# Nanobody against a TonB family protein from Oxalobacteraceae

Target, TonB family protein: MFRHSSARKAALGFALACAMAGCAPLSGAQHDAGGVTQKALLDFNSCAKPMYPESDLRERHQGTVALDFKVGQDGKVTASKVQHSSGFAGLDEAARVALEKCSFKPALKDGQPVEAWTVVQYVWTLG

Starting nanobody, numbered sequentially along the chain: QVQLQESGGGLVMTGGSLRLSCAVSGRTFSLSSMAWFRQAPGKEREFVSGMNLFDGSTYSADSVKDRFTISRDKTKNTVYLQMNSLKPEDTAVYYCAAGNYLGSVPSKDAKDFDYWGQGTQVTVSS

Co-folded model of the target and the binder:
């Protein structure tokens, strides 16, 4: 039940000694076998970086926005939303609109491109 | 995974120049930022210069901004630090770092970088 805090990548699992009476095999016989094996990754050469909105720049607003992007099998963004606001809607929207135009390397599930959500953080700072 | 290997360090006289190189290998498409840090004996590691790989923009610490230049050769997957007008105070181990930090200026915080080289010693003698 309790797992080790240090993730030891031991060799392959092998709980095959199931012939013993009272052995509780892991019922988690891989209910989610084949989950996403690689997240979608932003291609930083595929789009322009977000521009600092004039009013937020004038007001010296700063903060970090976390954005959710739904990335299709072809690497294009099909939906976007703010996961966690920077504290300023203008900053959030500027980052979301600019980055949703980017292409991504799509997520992979068992080596195959799949549609999946991925999180991108963008840090607004004046230096 | 990403591997970084620094080179180009050594002994140089005050006023001299060195160019450090950082060879980058592995899955480099996952990187959005690169930077140089340094650590002098008895001091904390400090930011030197960084690059946003998104648009090539750079940012350098005030103490070096007129003397050091970060640059990149995409065809060689190599990042450079050109150090001019070297001073004894520049003596340190220099580290190349990389990560997926994304922002309006490059990060100067070491904890925003996931990959680090082993370091190369720079010694500036008087």

Every structure and every binding outcome on this page is computed, not measured, so each effect described is a prediction read from modelled complexes.

## CDR3 along V123 and T125, and the patch around F44

The first variant changes G to S at position 103, in CDR3 of the starting design, which is the first running best. If this binder is edited by G to S at position 103, it is predicted to bind the target less strongly. G103 only grazes the target's Y122 and V123, and the model gives no trustworthy placement for S103. A tight spot that dislikes even a small added side chain is one possible reason. The starting design stays the running best.

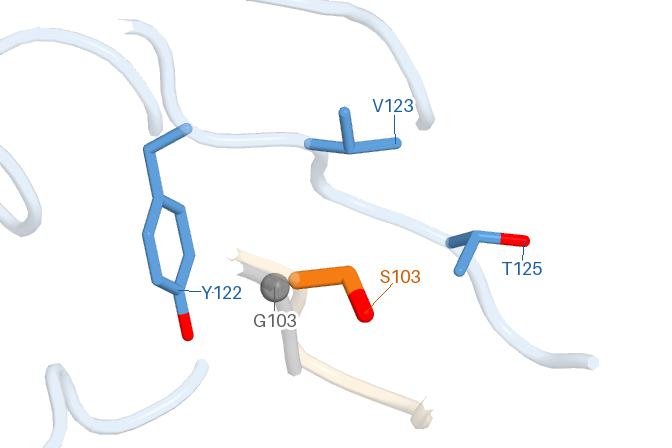
G to S at position 103, near the target's Y122, V123 and T125, with the old side chain in gray, the new one in orange and the target's residues in blue. Only one of the repeated predictions is pictured each time, with dashes for its possible hydrogen bonds; a bond that most other predictions lack is treated as absent in the text.

The next variant pairs L to G at position 31 in CDR1 with F to I at position 54 in CDR2. Together, the two mutations appear detrimental to binding in the model. F54 lies against the target's F44, C47, A48, K49 and L99, while L31 makes only slight contact with F44. Neither new residue is placed reliably. Both mutations remove nonpolar bulk, and F54 also loses its aromatic ring, which probably costs contact with this patch, but the pair can't be separated. Neither is kept.

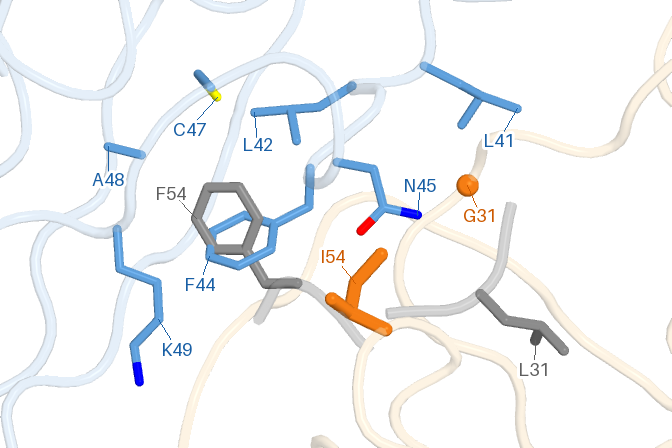
L to G at position 31 and F to I at position 54, with the target's F44, C47, A48 and K49 among the residues drawn.

V to G at position 105 alters the far end of the CDR3 contact. Regarding the target, this variant is predicted to be a worse binder than the running best. V105 rests its side chain on the target's T125. Glycine has no side chain to put there, so the loss of that contact is a likely reason, although the model can't place G105 with confidence. V105 stays.

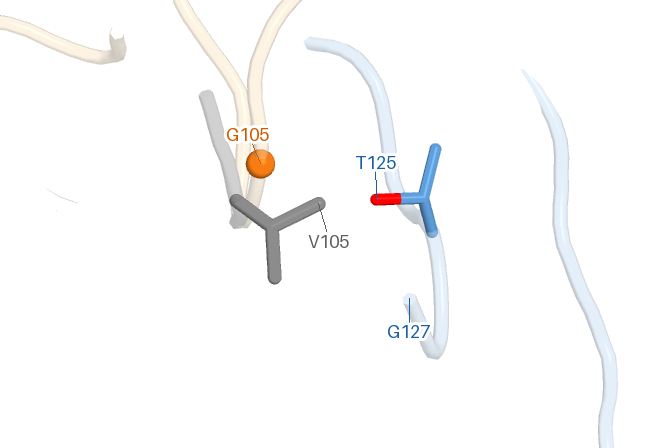
V to G at position 105, near the target's T125 and G127.

Another variant combines S to N at position 33 in CDR1 with G to S at position 103 and V to G at position 105, both in CDR3. The binder bearing all three is predicted to underperform the running best. S33 has no steady contact with the target, G103 has a slight one with Y122 and V123, and V105 covers T125. None of the replacements has a dependable modelled position. The result agrees with the separate outcomes of the two CDR3 mutations, but it doesn't show what S33 contributes. All three are dropped.

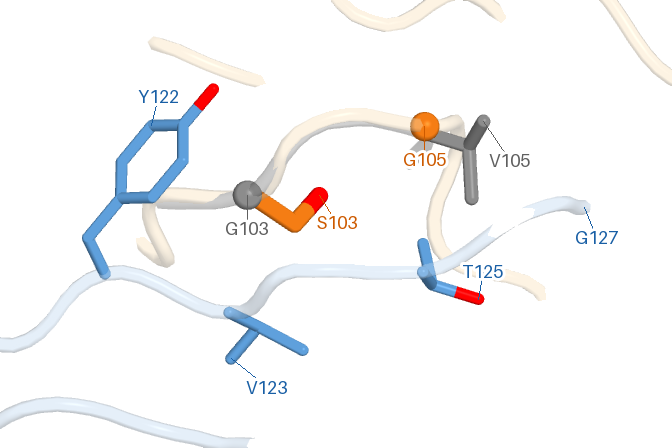
G to S at position 103 and V to G at position 105, near the target's Y122, V123, T125 and G127.

S to V at position 32 brings a nonpolar side chain to CDR1, facing the target's F44. S to V at position 32 on the target: probable impairment, by prediction. S32 already touches F44, and V32 can't be placed reliably in this design. Since valine should in principle suit a phenylalanine, the contacts leave the result unexplained. S32 is retained.

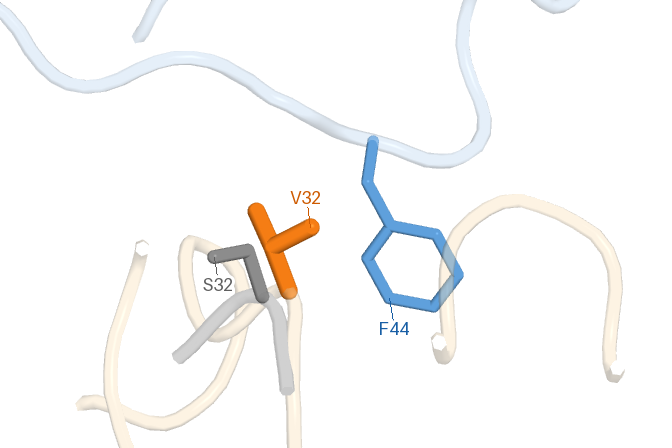
S to V at position 32, near the target's F44.

S to P at position 104 falls on the most heavily bonded residue of CDR3. If this binder is edited by S to P at position 104, it is expected to bind the target less strongly. The backbone of S104 hydrogen-bonds to the target's K49 and to the backbone of V123, and its side chain bonds to the backbone of T125 and rests on Y52. The model offers no firm position for P104. Proline lacks both the serine hydroxyl and the backbone N–H, so this network probably can't form in full. S104 stays.

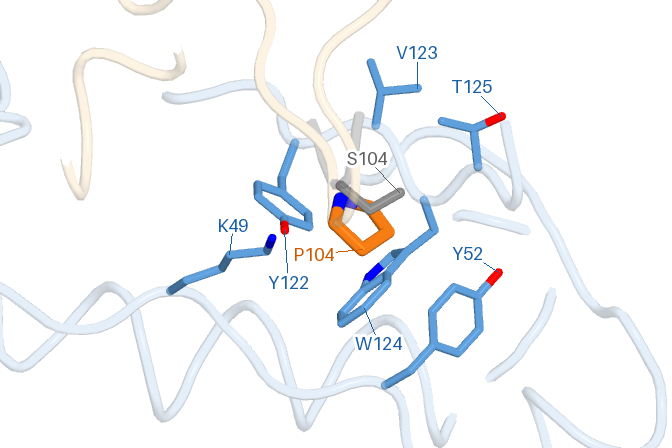
S to P at position 104, with the target's K49, Y52, V123 and T125 among the residues drawn.

## CDR2 over F44 and K49, with its neighbors

This variant carries three mutations: N to D at position 52 and F to W at position 54, both in CDR2, and G to S at position 103 in CDR3. Together they appear strongly beneficial to binding in the model. N52 has no steady contact, whereas D52 forms a salt bridge with the target's K49. W54 still covers F44, A48, K49 and L99, adds P50, and hydrogen-bonds through its side chain to the backbone of F44 and C47. S103 bonds through its side chain to the backbone of V123, and the unchanged V105 now also reaches L126 and G127. The large gain probably reflects added charge pairing and aromatic contact, but it belongs to the set, not to any one member. D52, W54 and S103 are carried forward.

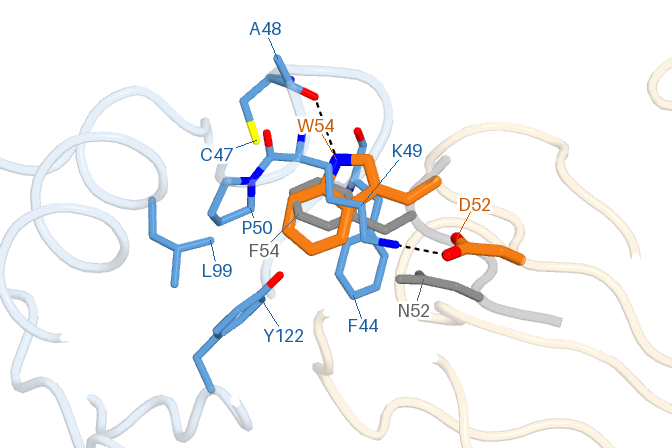
N to D at position 52 and F to W at position 54, with the target's F44, C47, K49 and P50 among the residues drawn.

The next variant joins S to D at position 30 in CDR1 with V to L at position 105 in CDR3. Regarding the target, it is predicted to be as good a binder as the running best. S30 sits loosely by the target's L42 and F44, and D30 is equally loose, with L41 added. L105 keeps V105's contact with T125 and L126 but loses G127. One nonpolar side chain replacing another probably changes little at position 105. Neither mutation is adopted.

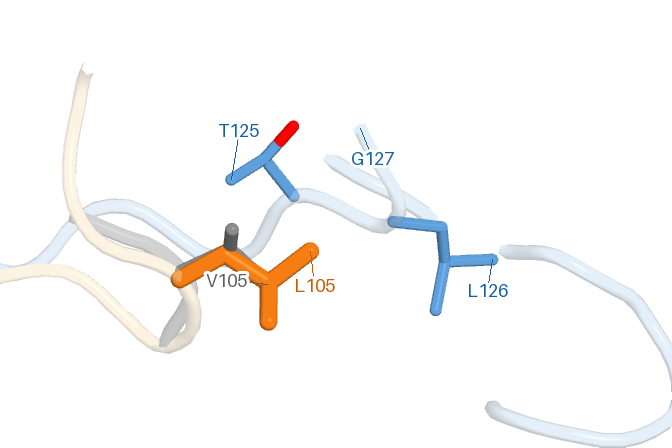
V to L at position 105, near the target's T125, L126 and G127.

S to V at position 32 returns, now beside D52, W54 and S103. The binder bearing it is predicted to outperform the running best. Both S32 and V32 lie against the target's F44, and valine, being less polar, is plausibly the better match. Nearby, S103 trades its hydrogen bond to the V123 backbone for side-chain contact with V123, and S104 gains contact with Y122. The same mutation fares worse in the starting design, so its value seems to depend on the surrounding residues. V32 is carried forward.

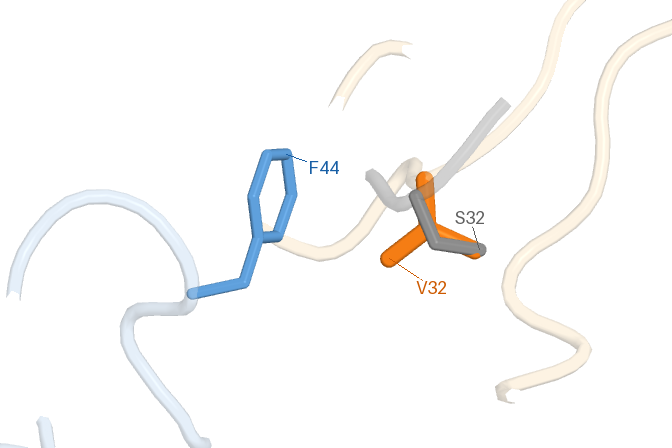
S to V at position 32, near the target's F44.

## CDR3 beside V123

Y to T at position 101 trims a large aromatic residue in CDR3. Y to T at position 101 on the target: probable improvement, by prediction. Y101 lies against the target's V123, while T101 makes only light contact with it. The better outcome comes despite reduced contact, which the listed interactions don't explain. T101 joins the running best.

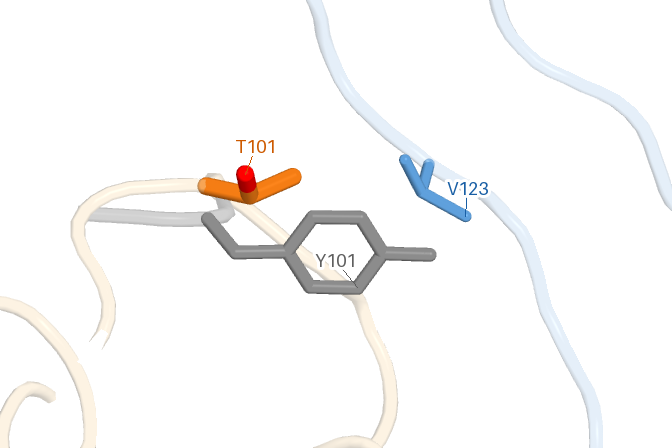
Y to T at position 101, near the target's V123.

S to A at position 103 removes a hydroxyl from CDR3. If this binder is edited by S to A at position 103, it is predicted to bind the target just as strongly. In the running best, S103's side chain hydrogen-bonds to the backbone of the target's V123. A103 can't make that bond but rests against V123 instead, and this nonpolar contact may offset the loss. S103 remains.

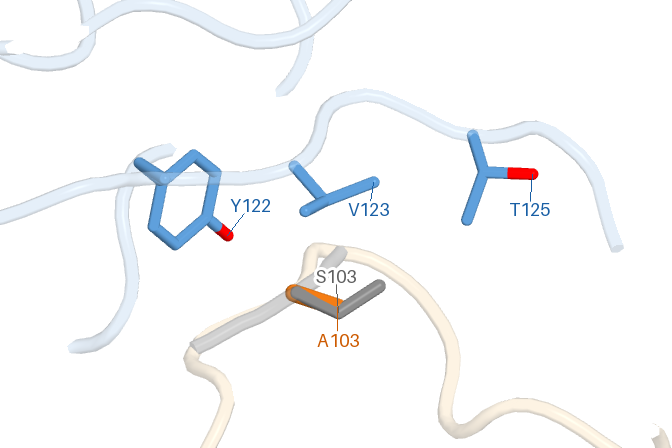
S to A at position 103, near the target's Y122, V123 and T125.

## Position 54 and the residues around it

W to E at position 54 puts an acid in the middle of the CDR2 contact. It appears severely detrimental to binding in the model. W54 covers the target's F44, A48, K49, P50, L99 and Y122 and hydrogen-bonds to the backbone of F44 and C47. E54 keeps only F44 and K49. Even with a lysine nearby, a charged side chain probably can't replace the broad aromatic surface. W54 stays.

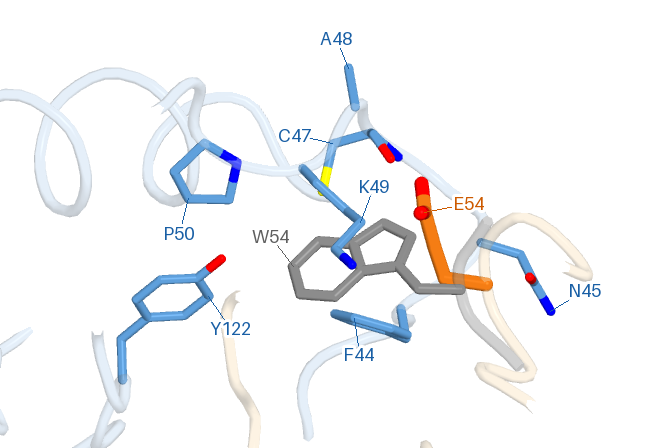
W to E at position 54, with the target's F44, C47, K49 and P50 among the residues drawn.

This variant takes three positions back to their starting residues: V to S at position 32, D to N at position 52 and W to F at position 54. Regarding the target, it is predicted to be a far worse binder than the running best. S32 still touches F44, but N52 loses the salt bridge and only brushes K49. F54 holds F44, C47, K49 and L99 while losing the side-chain hydrogen bonds and the contacts with A48, P50 and Y122. F29, unchanged, also loses L42. Lost charge pairing and a smaller aromatic surface are the likely causes, though their shares are unknown. None of the three is adopted.

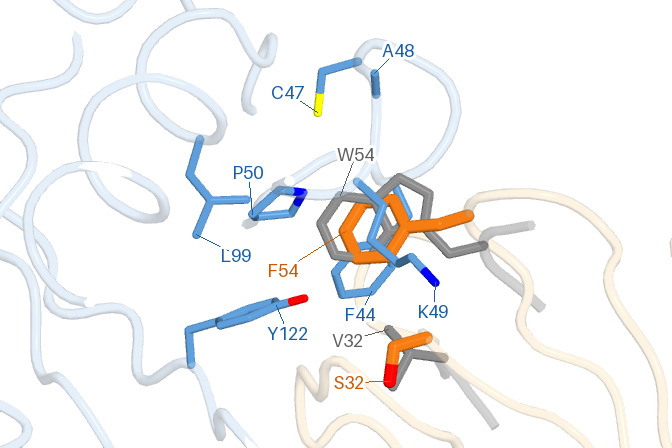
V to S at position 32 and W to F at position 54, with the target's F44, C47, K49 and L99 among the residues drawn.

## The CDR1 edge and outer CDR3

S to N at position 30 in CDR1 is tested with T to R at position 101 in CDR3. The binder bearing both is predicted to perform like the running best. S30 lightly meets the target's L41, and N30 meets L41 and F44 just as lightly. R101 settles against V123, which T101 only skims. The extra contact brings no predicted gain, perhaps because V123 offers a charged side chain no partner. S30 and T101 stay.

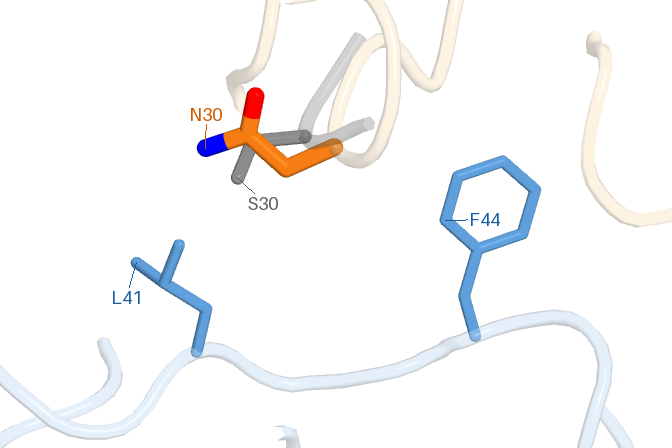
S to N at position 30, near the target's L41 and F44.

L to I at position 31 in CDR1 comes with N to T at position 100 in CDR3. L to I at position 31 with N to T at position 100 on the target: probable improvement, by prediction. I31 makes the same slight contact with the target's F44 as L31 did, and position 100 has no steady contact before or after. The interface therefore doesn't account for the gain, and the two mutations can't be told apart. I31 and T100 are both carried forward.

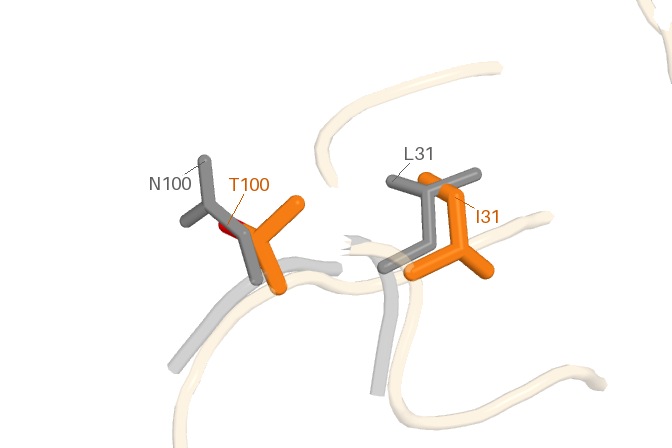
L to I at position 31 and N to T at position 100, with no target residue close enough to be drawn.

F to Y at position 29 and I to F at position 31 both alter CDR1. If this binder is edited by the two together, it is predicted to bind the target less strongly. F29 lies against the target's L41, L42, D43 and K105, but Y29 keeps only D43 and K105. F31 still meets F44 only slightly. The added hydroxyl may suit the leucines poorly, though the share of each mutation is open. F29 and I31 remain.

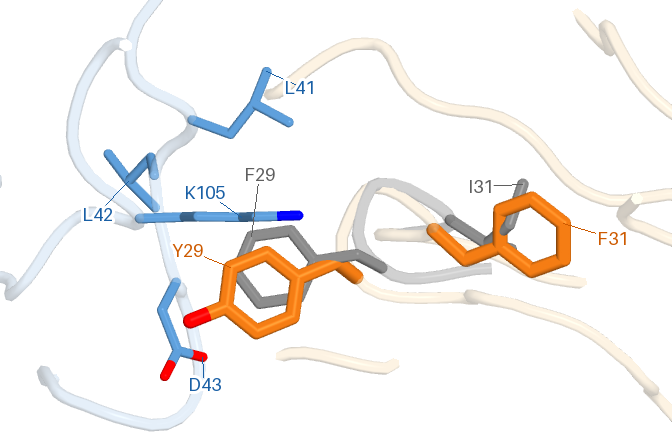
F to Y at position 29 and I to F at position 31, near the target's L41, L42, D43 and K105.

## The center of CDR2 and L102

W to L at position 54 keeps a nonpolar side chain but removes the aromatic rings. It appears severely detrimental to binding in the model. L54 touches only the target's C47 and K49, without W54's hydrogen bonds or its contacts with F44, A48, P50, L99 and Y122. V32 also loses F44. New contacts from D52 to K49 and from L102 to L99 don't make up for this. Leucine is probably too small to cover the patch. W54 is kept.

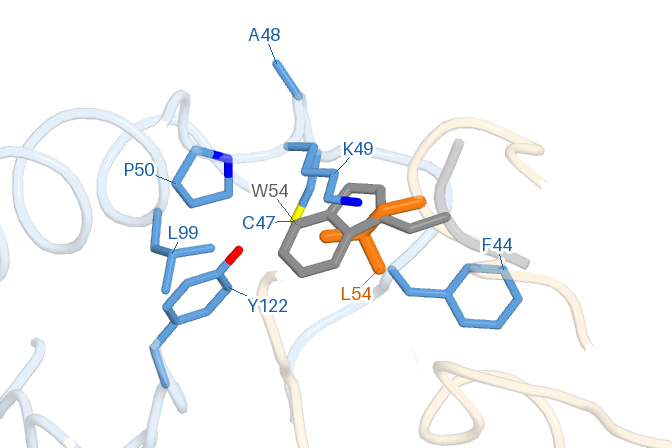
W to L at position 54, with the target's F44, C47, K49, P50 and L99 among the residues drawn.

L to F at position 102 enlarges a nonpolar residue in CDR3. Regarding the target, this variant is predicted to be as good a binder as the running best. L102 lies against the target's L42 and Y122, and its backbone hydrogen-bonds to that of V123. F102 preserves all of this and adds F44 and V120. The smaller side chain probably already fills the space well enough. L102 stays.

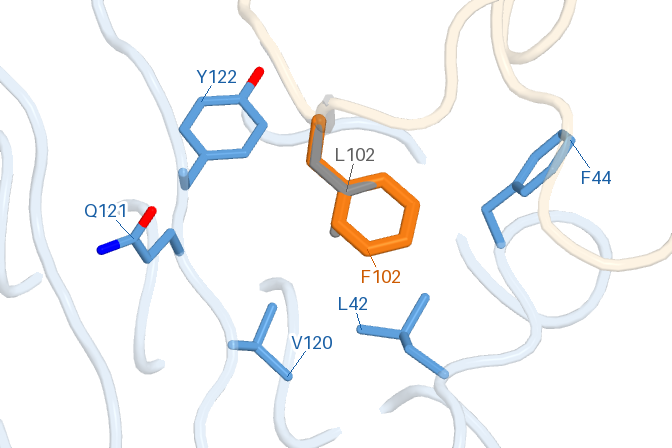
L to F at position 102, with the target's L42, F44, V120 and Y122 among the residues drawn.

The overall best is therefore the design with I31, V32, D52, W54, T100, T101 and S103, predicted to bind far more strongly than the starting nanobody: QVQLQESGGGLVMTGGSLRLSCAVSGRTFSIVSMAWFRQAPGKEREFVSGMDLWDGSTYSADSVKDRFTISRDKTKNTVYLQMNSLKPEDTAVYYCAAGTTLSSVPSKDAKDFDYWGQGTQVTVSS

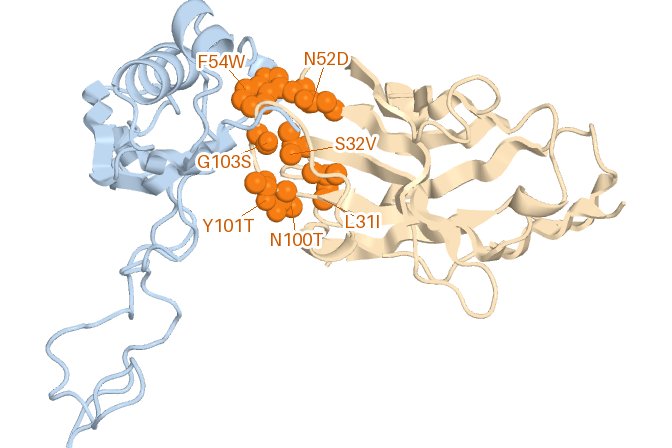
The whole final complex, with the target in pale blue, the binder in pale orange and the side chains that differ from the start as orange spheres.

## What this target wants from a binder

The predictions favor a large aromatic side chain at position 54, set over the target's F44, A48, K49, P50, L99 and Y122. Tryptophan is the best supported choice: glutamate and leucine each cost a great deal there on their own. Phenylalanine also does poorly, but only in company with other changes.

Next to it, the target's K49 favors acidic partners. D52 and D55 both form salt bridges with it in the final design, though D52 is never tested alone and D55 is never varied.

In CDR3, the predictions favor keeping S104, whose bonds reach K49, V123 and T125, and avoiding proline there. Position 105 wants a nonpolar side chain over T125. Valine serves, leucine seems tolerated, and glycine is best avoided. Position 102 accepts leucine or phenylalanine. Position 103 takes serine or alanine in the improved design, although serine does worse in the original one. Position 101 does better with threonine than with tyrosine, for reasons the contacts don't reveal.

In CDR1, a nonpolar residue at position 32 suits F44 once the improved CDR2 and S103 are in place, but not before. F29 looks worth keeping beside L41 and L42, with some doubt because its one replacement came with a second mutation. More contact alone is a poor guide: several variants gain contacts without any predicted gain in binding.